The surface covered by the nanobody lay across the helices and loops of the catalytic chain of ferredoxin-thioredoxin reductase from Synechocystis sp. Its helical part presented several valines, a glycine, a methionine and a few polar or charged side chains. The adjoining loops added histidines, cysteines, acidic residues and further hydrophobic groups.

Target sequence: MTSSDTQNNKTLAAMKNFAEQYAKRTDTYFCSDLSVTAVVIEGLARHKEELGSPLCPCRHYEDKEAEVKNTFWNCPCVPMRERKECHCMLFLTPDNDFAGDAQDIPMETLEEVKASMA

Starting nanobody (VHH) sequence: EVQLLESGGGEVQPGGSLRLSCAASGFSIILSAVSWYRQAPGKQREWVSVIRLADITQYAESVKGRFTISRDNAKNTLYLQMSSLRAEDTAVYYCAKGARADGGGGLYEVEYWGQGTLVTVKP

All structures and binding outcomes described here were computed, not measured. Residues are numbered sequentially along each chain, without an antibody numbering scheme. Every mutation was in the binder, in one of its three complementarity-determining regions (CDR1 to CDR3). A script made each candidate from the current lead, the best design up to that point, and the two were then compared. The first lead was the starting nanobody, which could not be placed reliably on the target.

## Candidate 1

Leu53→Ile/Ile56→Leu/Arg100→Tyr was predicted to bind worse than the starting nanobody. The two CDR2 mutations moved the branch points of hydrophobic side chains, while the CDR3 mutation replaced a positive charge with an aromatic ring. Neither design had a dependable binding orientation, so contacts could not explain the loss.

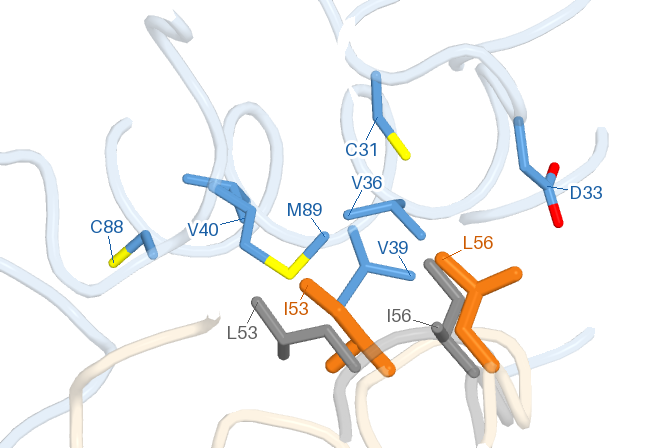
Binder Leu53→Ile/Ile56→Leu near target Val36, Val39, Val40 and Met89, with old side chains in gray, new ones in orange and target residues in blue. These views use one predicted model apiece and draw its polar contacts as dashes; the text goes by what most predictions agree on, which may be fewer bonds.

## Candidate 2

With Ile30→Val/Leu53→Ile, predicted affinity was essentially unchanged. Both mutations were conservative, trimming a carbon from a CDR1 side chain and reshaping one in CDR2. The binder's placement remained uncertain, and the starting nanobody stayed the current lead.

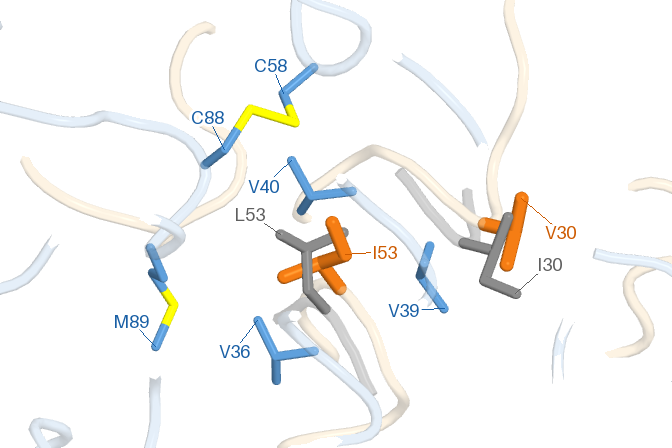
Binder Ile30→Val/Leu53→Ile with target Val36, Val39, Cys58 and Met89.

## Candidate 3

Arg52→Ile/Asp102→Tyr was predicted to weaken binding and was not kept. It exchanged charged residues in CDR2 and CDR3 for more hydrophobic ones. Without a trustworthy model of either complex, the loss could not be traced to a particular interaction.

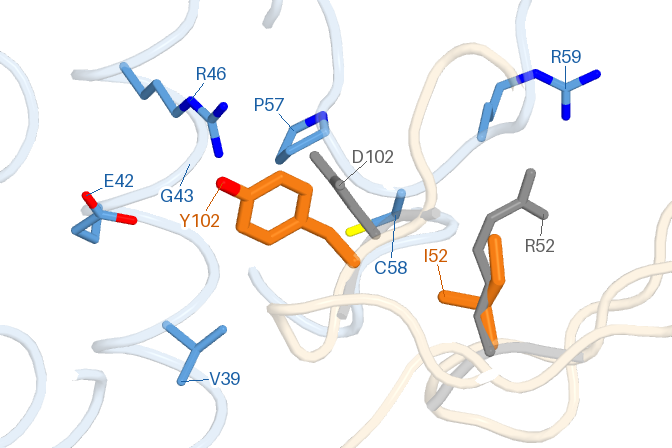
Binder Arg52→Ile/Asp102→Tyr near target Glu42, Arg46, Pro57 and Arg59, with the old binder superimposed on the new pose.

## Candidate 4

Predicted affinity was lower for Arg100→Tyr/Ala101→Gly. These adjacent CDR3 mutations removed a charge and introduced glycine, which generally makes a loop more flexible. The binding geometry was still unresolved and offered no explanation, and both mutations were dropped.

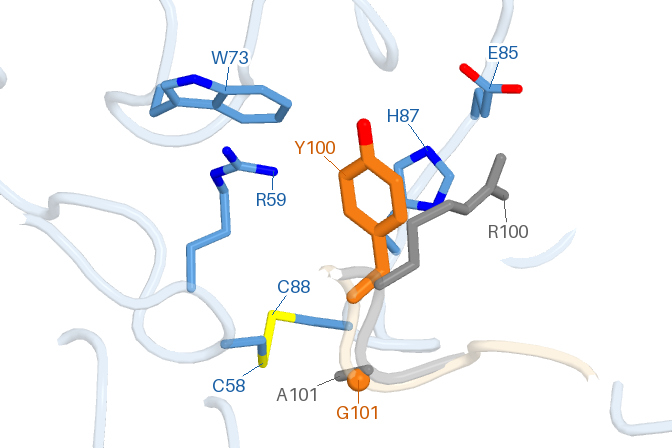
Binder Arg100→Tyr/Ala101→Gly with target Cys58, Arg59, Glu85 and His87.

## Candidate 5

The candidate carrying Ala54→Trp/Arg100→Phe was predicted to bind worse than the current lead. Large aromatic rings can bury considerable surface when they meet a matching hollow. Adding them to CDR2 and CDR3 produced no convincing fit, however, and the lead was unchanged.

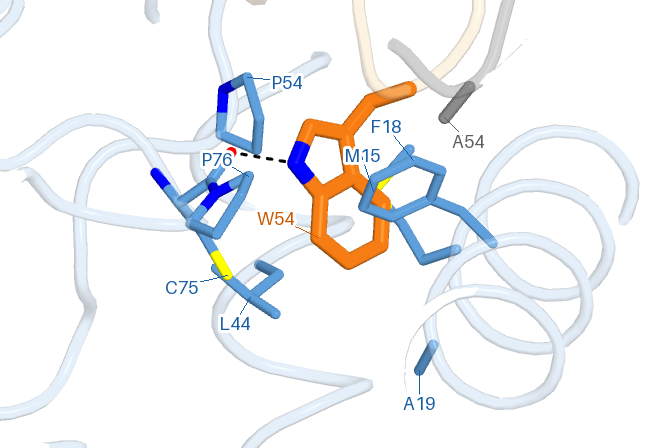
Binder Ala54→Trp near target Met15, Phe18, Leu44 and Pro76, with the old binder overlaid on the new pose.

## Candidate 6

Ile30→Val/Arg100→Asn/Ala101→Leu lowered predicted affinity and was set aside. Alongside the small CDR1 change, it placed a neutral polar residue and a bulkier hydrophobic one in CDR3. The modelled complex was too uncertain to show which change mattered.

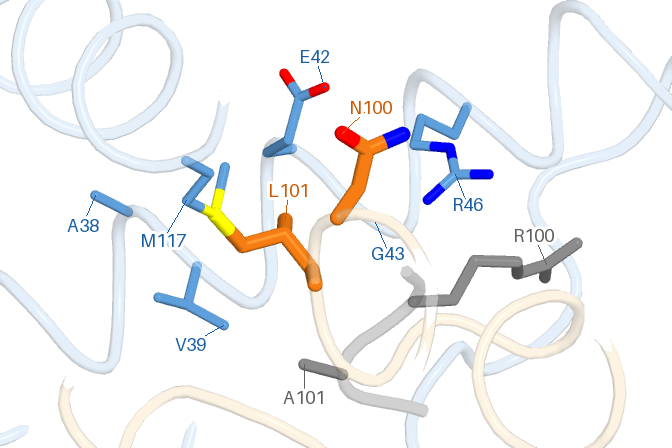
Binder Arg100→Asn/Ala101→Leu near target Val39, Glu42, Arg46 and Met117, with the old binder superimposed on the new pose.

## Candidate 7

For Ala54→Asn/Asp102→Thr, predicted affinity was lower than that of the current lead. CDR2 gained an amide and CDR3 lost a negative charge, but there were no reliable contacts to interpret. The starting sequence was retained.

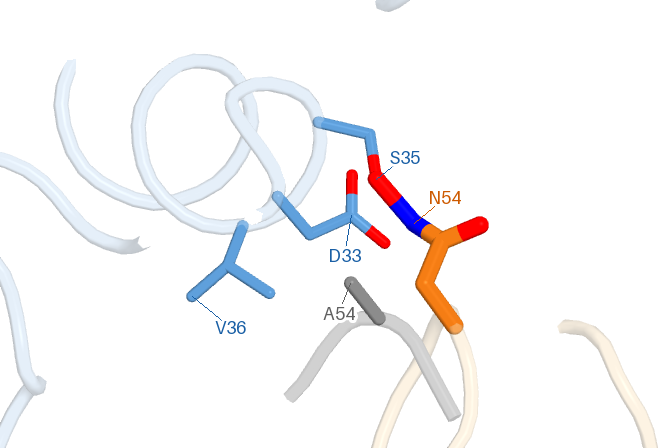
Binder Ala54→Asn beside target Asp33, Ser35 and Val36.

## Candidate 8

Ile56→Leu on its own was predicted to bind slightly better. The nanobody could now be placed with some confidence, with Leu56 of CDR2 resting against target Val36 and Phe98. Leucine has the same size as isoleucine but branches farther from the backbone, a shape that may have suited this hydrophobic pair better.

The same mutation had appeared in candidate 1, whose loss therefore seemed to depend on the accompanying changes. Candidate 8 became the current lead.

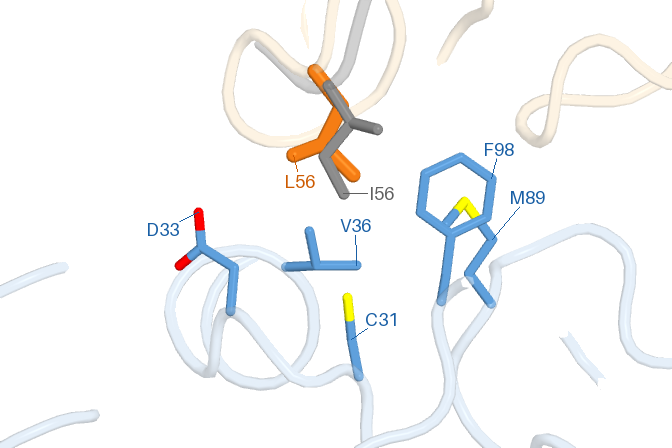
Binder Ile56→Leu with target Asp33, Val36, Met89 and Phe98.

## Candidate 9

Leu31→Tyr/Gln58→Ser/Arg100→Tyr was predicted to strengthen binding greatly. In CDR1, Leu31 had lain against target Val39, Pro57 and Cys58. Tyr31 kept the contacts with Val39 and Pro57, reached target Gly43, Arg46 and Met117, and formed hydrogen bonds to target Glu42 and Arg46. A glycine leaves room on a helix face for a flat ring, and tyrosine can occupy such a space while offering its hydroxyl to charged neighbours.

Binder position 58 had no persistent contact before or after. Tyr100 lay against target His87, as the arginine had, and binder Asp102 gained a hydrogen bond to that histidine. The contacts suggested an important role for Tyr31, although this comparison could not divide the credit. All three mutations were carried forward.

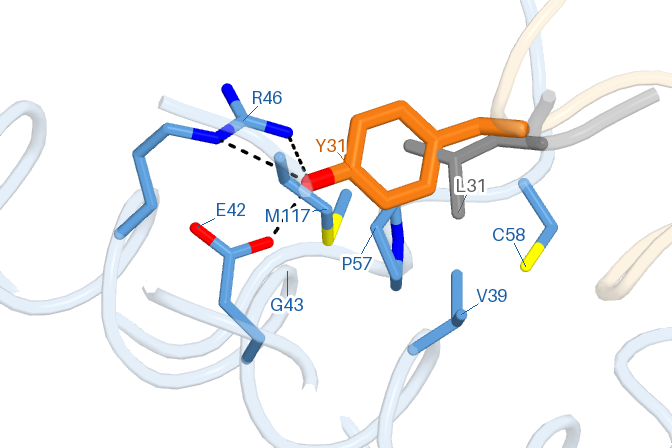
Binder Leu31→Tyr among target Val39, Glu42, Gly43, Arg46, Pro57 and Met117.

## Candidate 10

Predicted affinity was far lower with Leu53→Phe/Asp102→Thr. In the current lead, binder Leu53 fitted against target Val36, Cys58 and Met89. Binder Asp102 touched target His87 and Met89, making a backbone-to-backbone hydrogen bond and a further hydrogen bond with the histidine.

The candidate no longer had a well-defined orientation. Phenylalanine may have crowded the leucine's site, or threonine may have failed to reproduce the aspartate's bonding, but the two effects could not be separated. Neither mutation was kept.

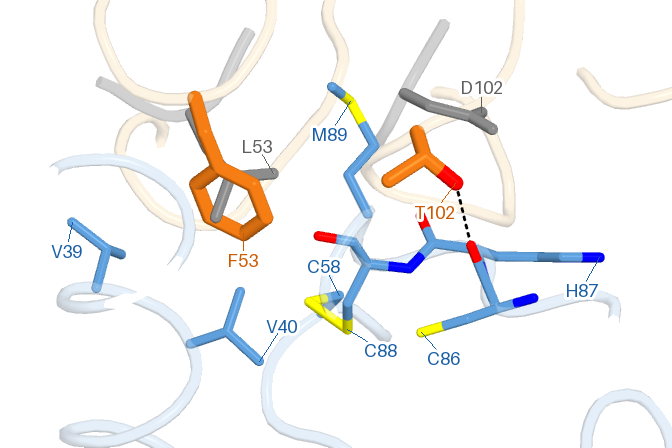
Binder Leu53→Phe/Asp102→Thr with target Val39, Cys58, His87 and Met89.

## Candidate 11

Ile30→Val/Val34→Leu, both in CDR1, was predicted to bind better. Binder Ile30 had only grazed target Met117, and Val30 made similarly light contact with target Val39 and Met117. Binder position 34 had no lasting contact with the target in either form.

These small differences did not explain the gain. Leu34 might have altered packing within the nanobody, but it was never tested alone. The pair became part of the current lead.

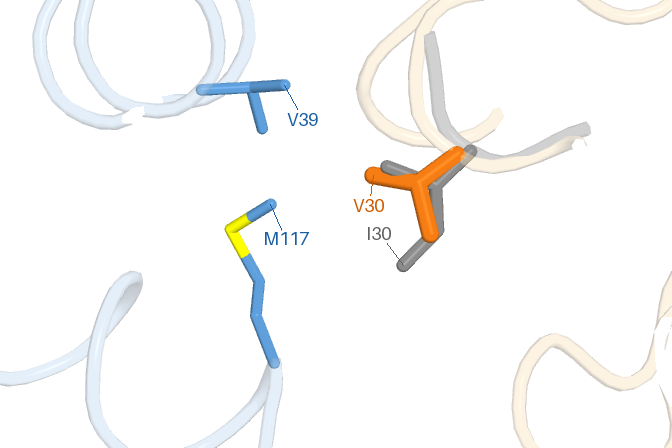
Binder Ile30→Val beside target Val39 and Met117.

## Candidate 12

Gly103→Ala/Gly104→Arg was predicted to weaken binding sharply. Neither CDR3 glycine had engaged the target consistently. Ala103 now met target Asn96, Asp97 and Phe98, whereas Arg104 found no stable partner. Binder Ala99 gained packing and a backbone hydrogen bond with target His87, and binder Ala101 reached target Glu85.

At the same time, binder Tyr100 lost its contact with target His87, and binder Tyr31 lost both its packing and its hydrogen bond with target Arg46. Replacing the glycines may have reshaped the loop, creating new contacts at the expense of more valuable ones. The candidate was discarded.

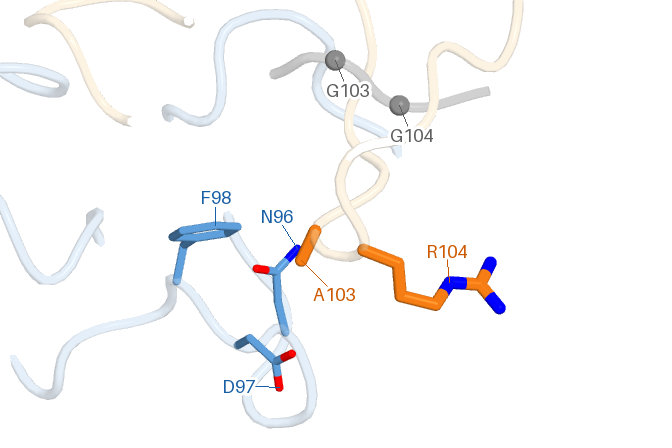
Binder Gly103→Ala/Gly104→Arg near target Asn96, Asp97 and Phe98, with the old binder overlaid on the new pose.

## Candidate 13

With Leu56→Ile/Ala101→Gly, the nanobody was predicted to bind worse. Ile56 still touched target Val36 and Phe98. Gly101 preserved the backbone hydrogen bond to target His87 but, lacking alanine's methyl group, lost the contact with target Cys58. Binder Val2 also parted from target His60.

Both mutations may have contributed, since candidate 8 had slightly favored leucine at position 56. The current lead kept Leu56 and Ala101.

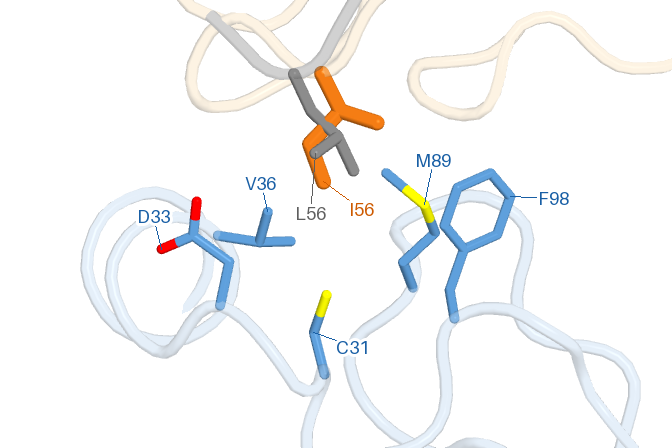
Binder Leu56→Ile with target Asp33, Val36, Met89 and Phe98.

## Candidate 14

Leu53→Ile alone left predicted affinity about the same. The isoleucine kept the contact with target Val36 but exchanged target Cys58 and Met89 for Val39, and binder Arg52 also lost touch with target Met89. This CDR2 position appeared to tolerate either isomer, perhaps because the hydrophobic patch offered alternative partners. With no clear gain, Leu53 was retained.

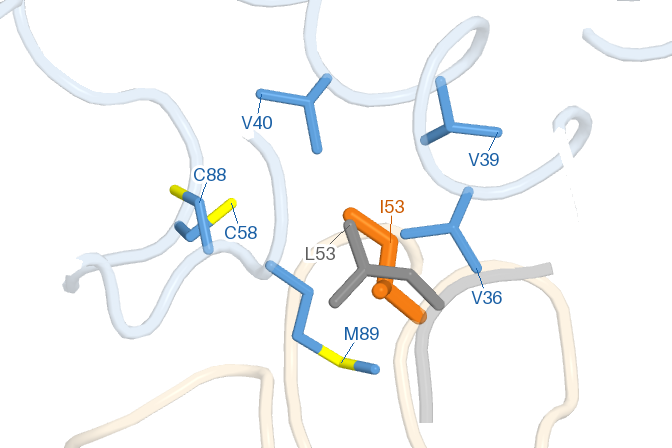
Binder Leu53→Ile among target Val36, Val39, Cys58 and Met89.

## Candidate 15

The reversion Tyr31→Leu gave a far lower predicted affinity. Leucine lay against target Val39, Pro57 and Cys58, but it did not reach Gly43, Arg46 or Met117 and had no hydroxyl to bond with Glu42 and Arg46. Elsewhere, binder Arg52 lost its contacts with target Met89 and Phe98, and binder Ala101 lost its backbone hydrogen bond to target His87.

This single mutation isolated Tyr31 as a major contributor to predicted binding. The losses in other loops suggested that it also helped to hold the whole nanobody in position. The tyrosine stayed.

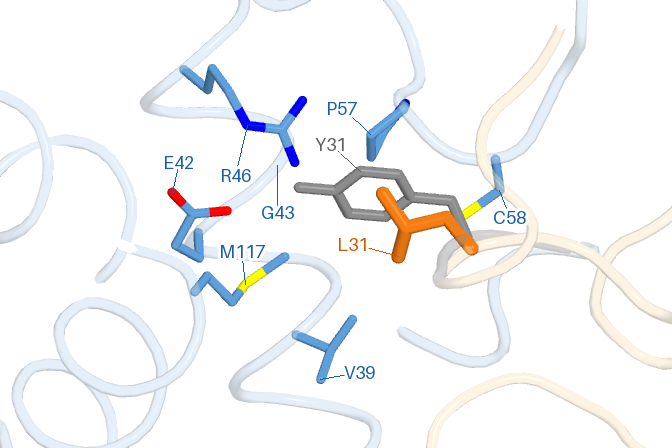
Binder Tyr31→Leu with target Val39, Glu42, Arg46, Pro57 and Cys58.

## Candidate 16

Predicted affinity was higher for Gly98→Asp/Gly104→Arg. Where the glycine had made no lasting contact, binder Arg104 formed a salt bridge with target Asp97, hydrogen-bonded to target Asn96 and lay against target Phe98. Arginine plausibly suited this loop because it combines a positive tip with a long chain able to pack beside a ring. Binder position 98 had no regular target partner before or after.

Arg104 had made none of these contacts in candidate 12, so its usefulness seemed to depend on context, possibly on keeping Gly103 or adding Asp98. Both mutations entered the current lead.

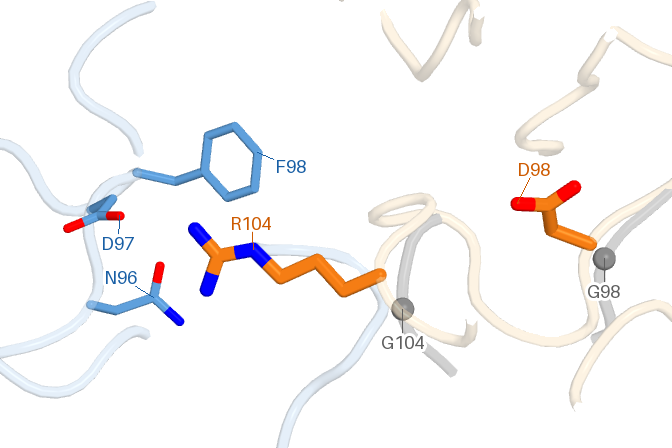
Binder Gly98→Asp/Gly104→Arg with target Asn96, Asp97 and Phe98.

## Candidate 17

Val30→Gly/Tyr31→Leu was predicted to bind far worse. Gly30 gave up the valine's contact with target Met117, and Leu31 touched only target Val39 and Pro57, without the hydrogen bonds to Glu42 and Arg46. Binder Phe27 gained a contact with target His60, but hydrogen bonds from binder Ala101 to target His87 and from binder Arg104 to target Asn96 disappeared.

Given candidate 15, removing the tyrosine probably accounted for much of the loss, while the effect of Gly30 remained unknown. Neither mutation was adopted.

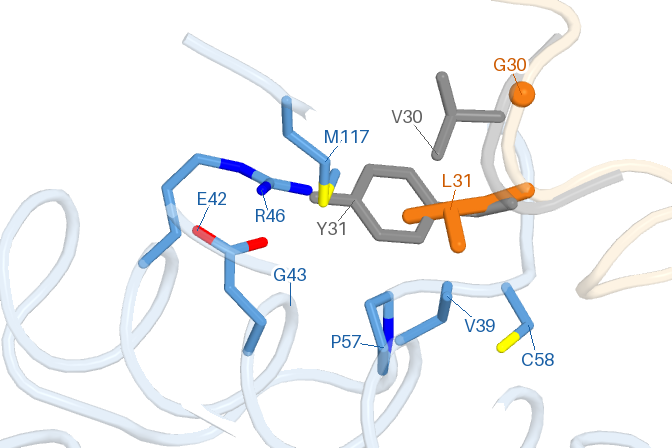
Binder Val30→Gly/Tyr31→Leu near target Val39, Glu42, Arg46, Pro57 and Met117.

## The final design

Candidate 16 was the best design overall and was predicted to bind far better than the starting nanobody, although its interface was modelled with only moderate confidence. It carried Ile30→Val/Leu31→Tyr/Val34→Leu/Ile56→Leu/Gln58→Ser/Gly98→Asp/Arg100→Tyr/Gly104→Arg.

Final sequence: EVQLLESGGGEVQPGGSLRLSCAASGFSIVYSALSWYRQAPGKQREWVSVIRLADLTSYAESVKGRFTISRDNAKNTLYLQMSSLRAEDTAVYYCAKDAYADGRGGLYEVEYWGQGTLVTVKP

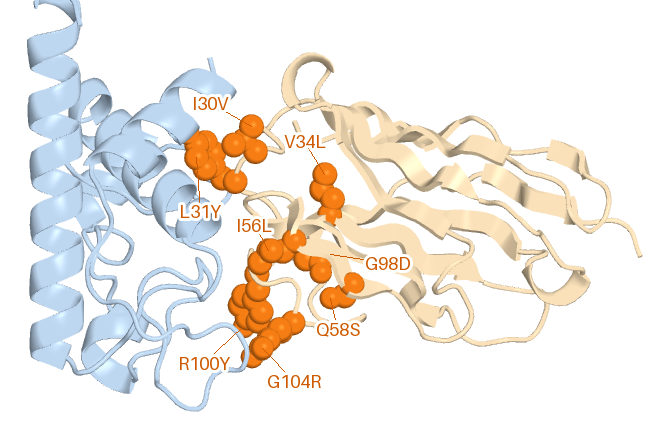
The final complex, with the target in pale blue, the binder in pale orange and side chains that differ from the start shown as orange spheres.

## What the predictions favored

The clearest preference was for tyrosine at binder position 31, with its ring against target Val39, Gly43 and Pro57 and hydrogen bonds to target Glu42 and Arg46. In CDR2, the predictions favored medium-sized aliphatic side chains over the target's Val36, Met89 and Phe98. Leucine and isoleucine served about equally at position 53, and leucine was slightly preferred at 56. Binder Arg52 and Ala54 completed that patch.

In CDR3, the favored arrangement gathered binder Tyr100, Ala101 and Asp102 around target His87, the last two through backbone hydrogen bonds. Arginine at binder position 104 complemented target Asp97 when accompanied by Asp98 and Gly103. Additional packing came from binder Val30 on target Met117 and from binder Val2 and Tyr112 on target His60.

The change most clearly to avoid was leucine in place of Tyr31. The combinations Leu53→Phe/Asp102→Thr and Gly103→Ala/Gly104→Arg were also strongly disfavored, and both candidates with glycine at position 101 had lower predicted affinity, although none of these mutations was tested alone. Overall, the predictions favored adding contacts while preserving the tyrosine on the target helix and the hydrogen bonds to target His87.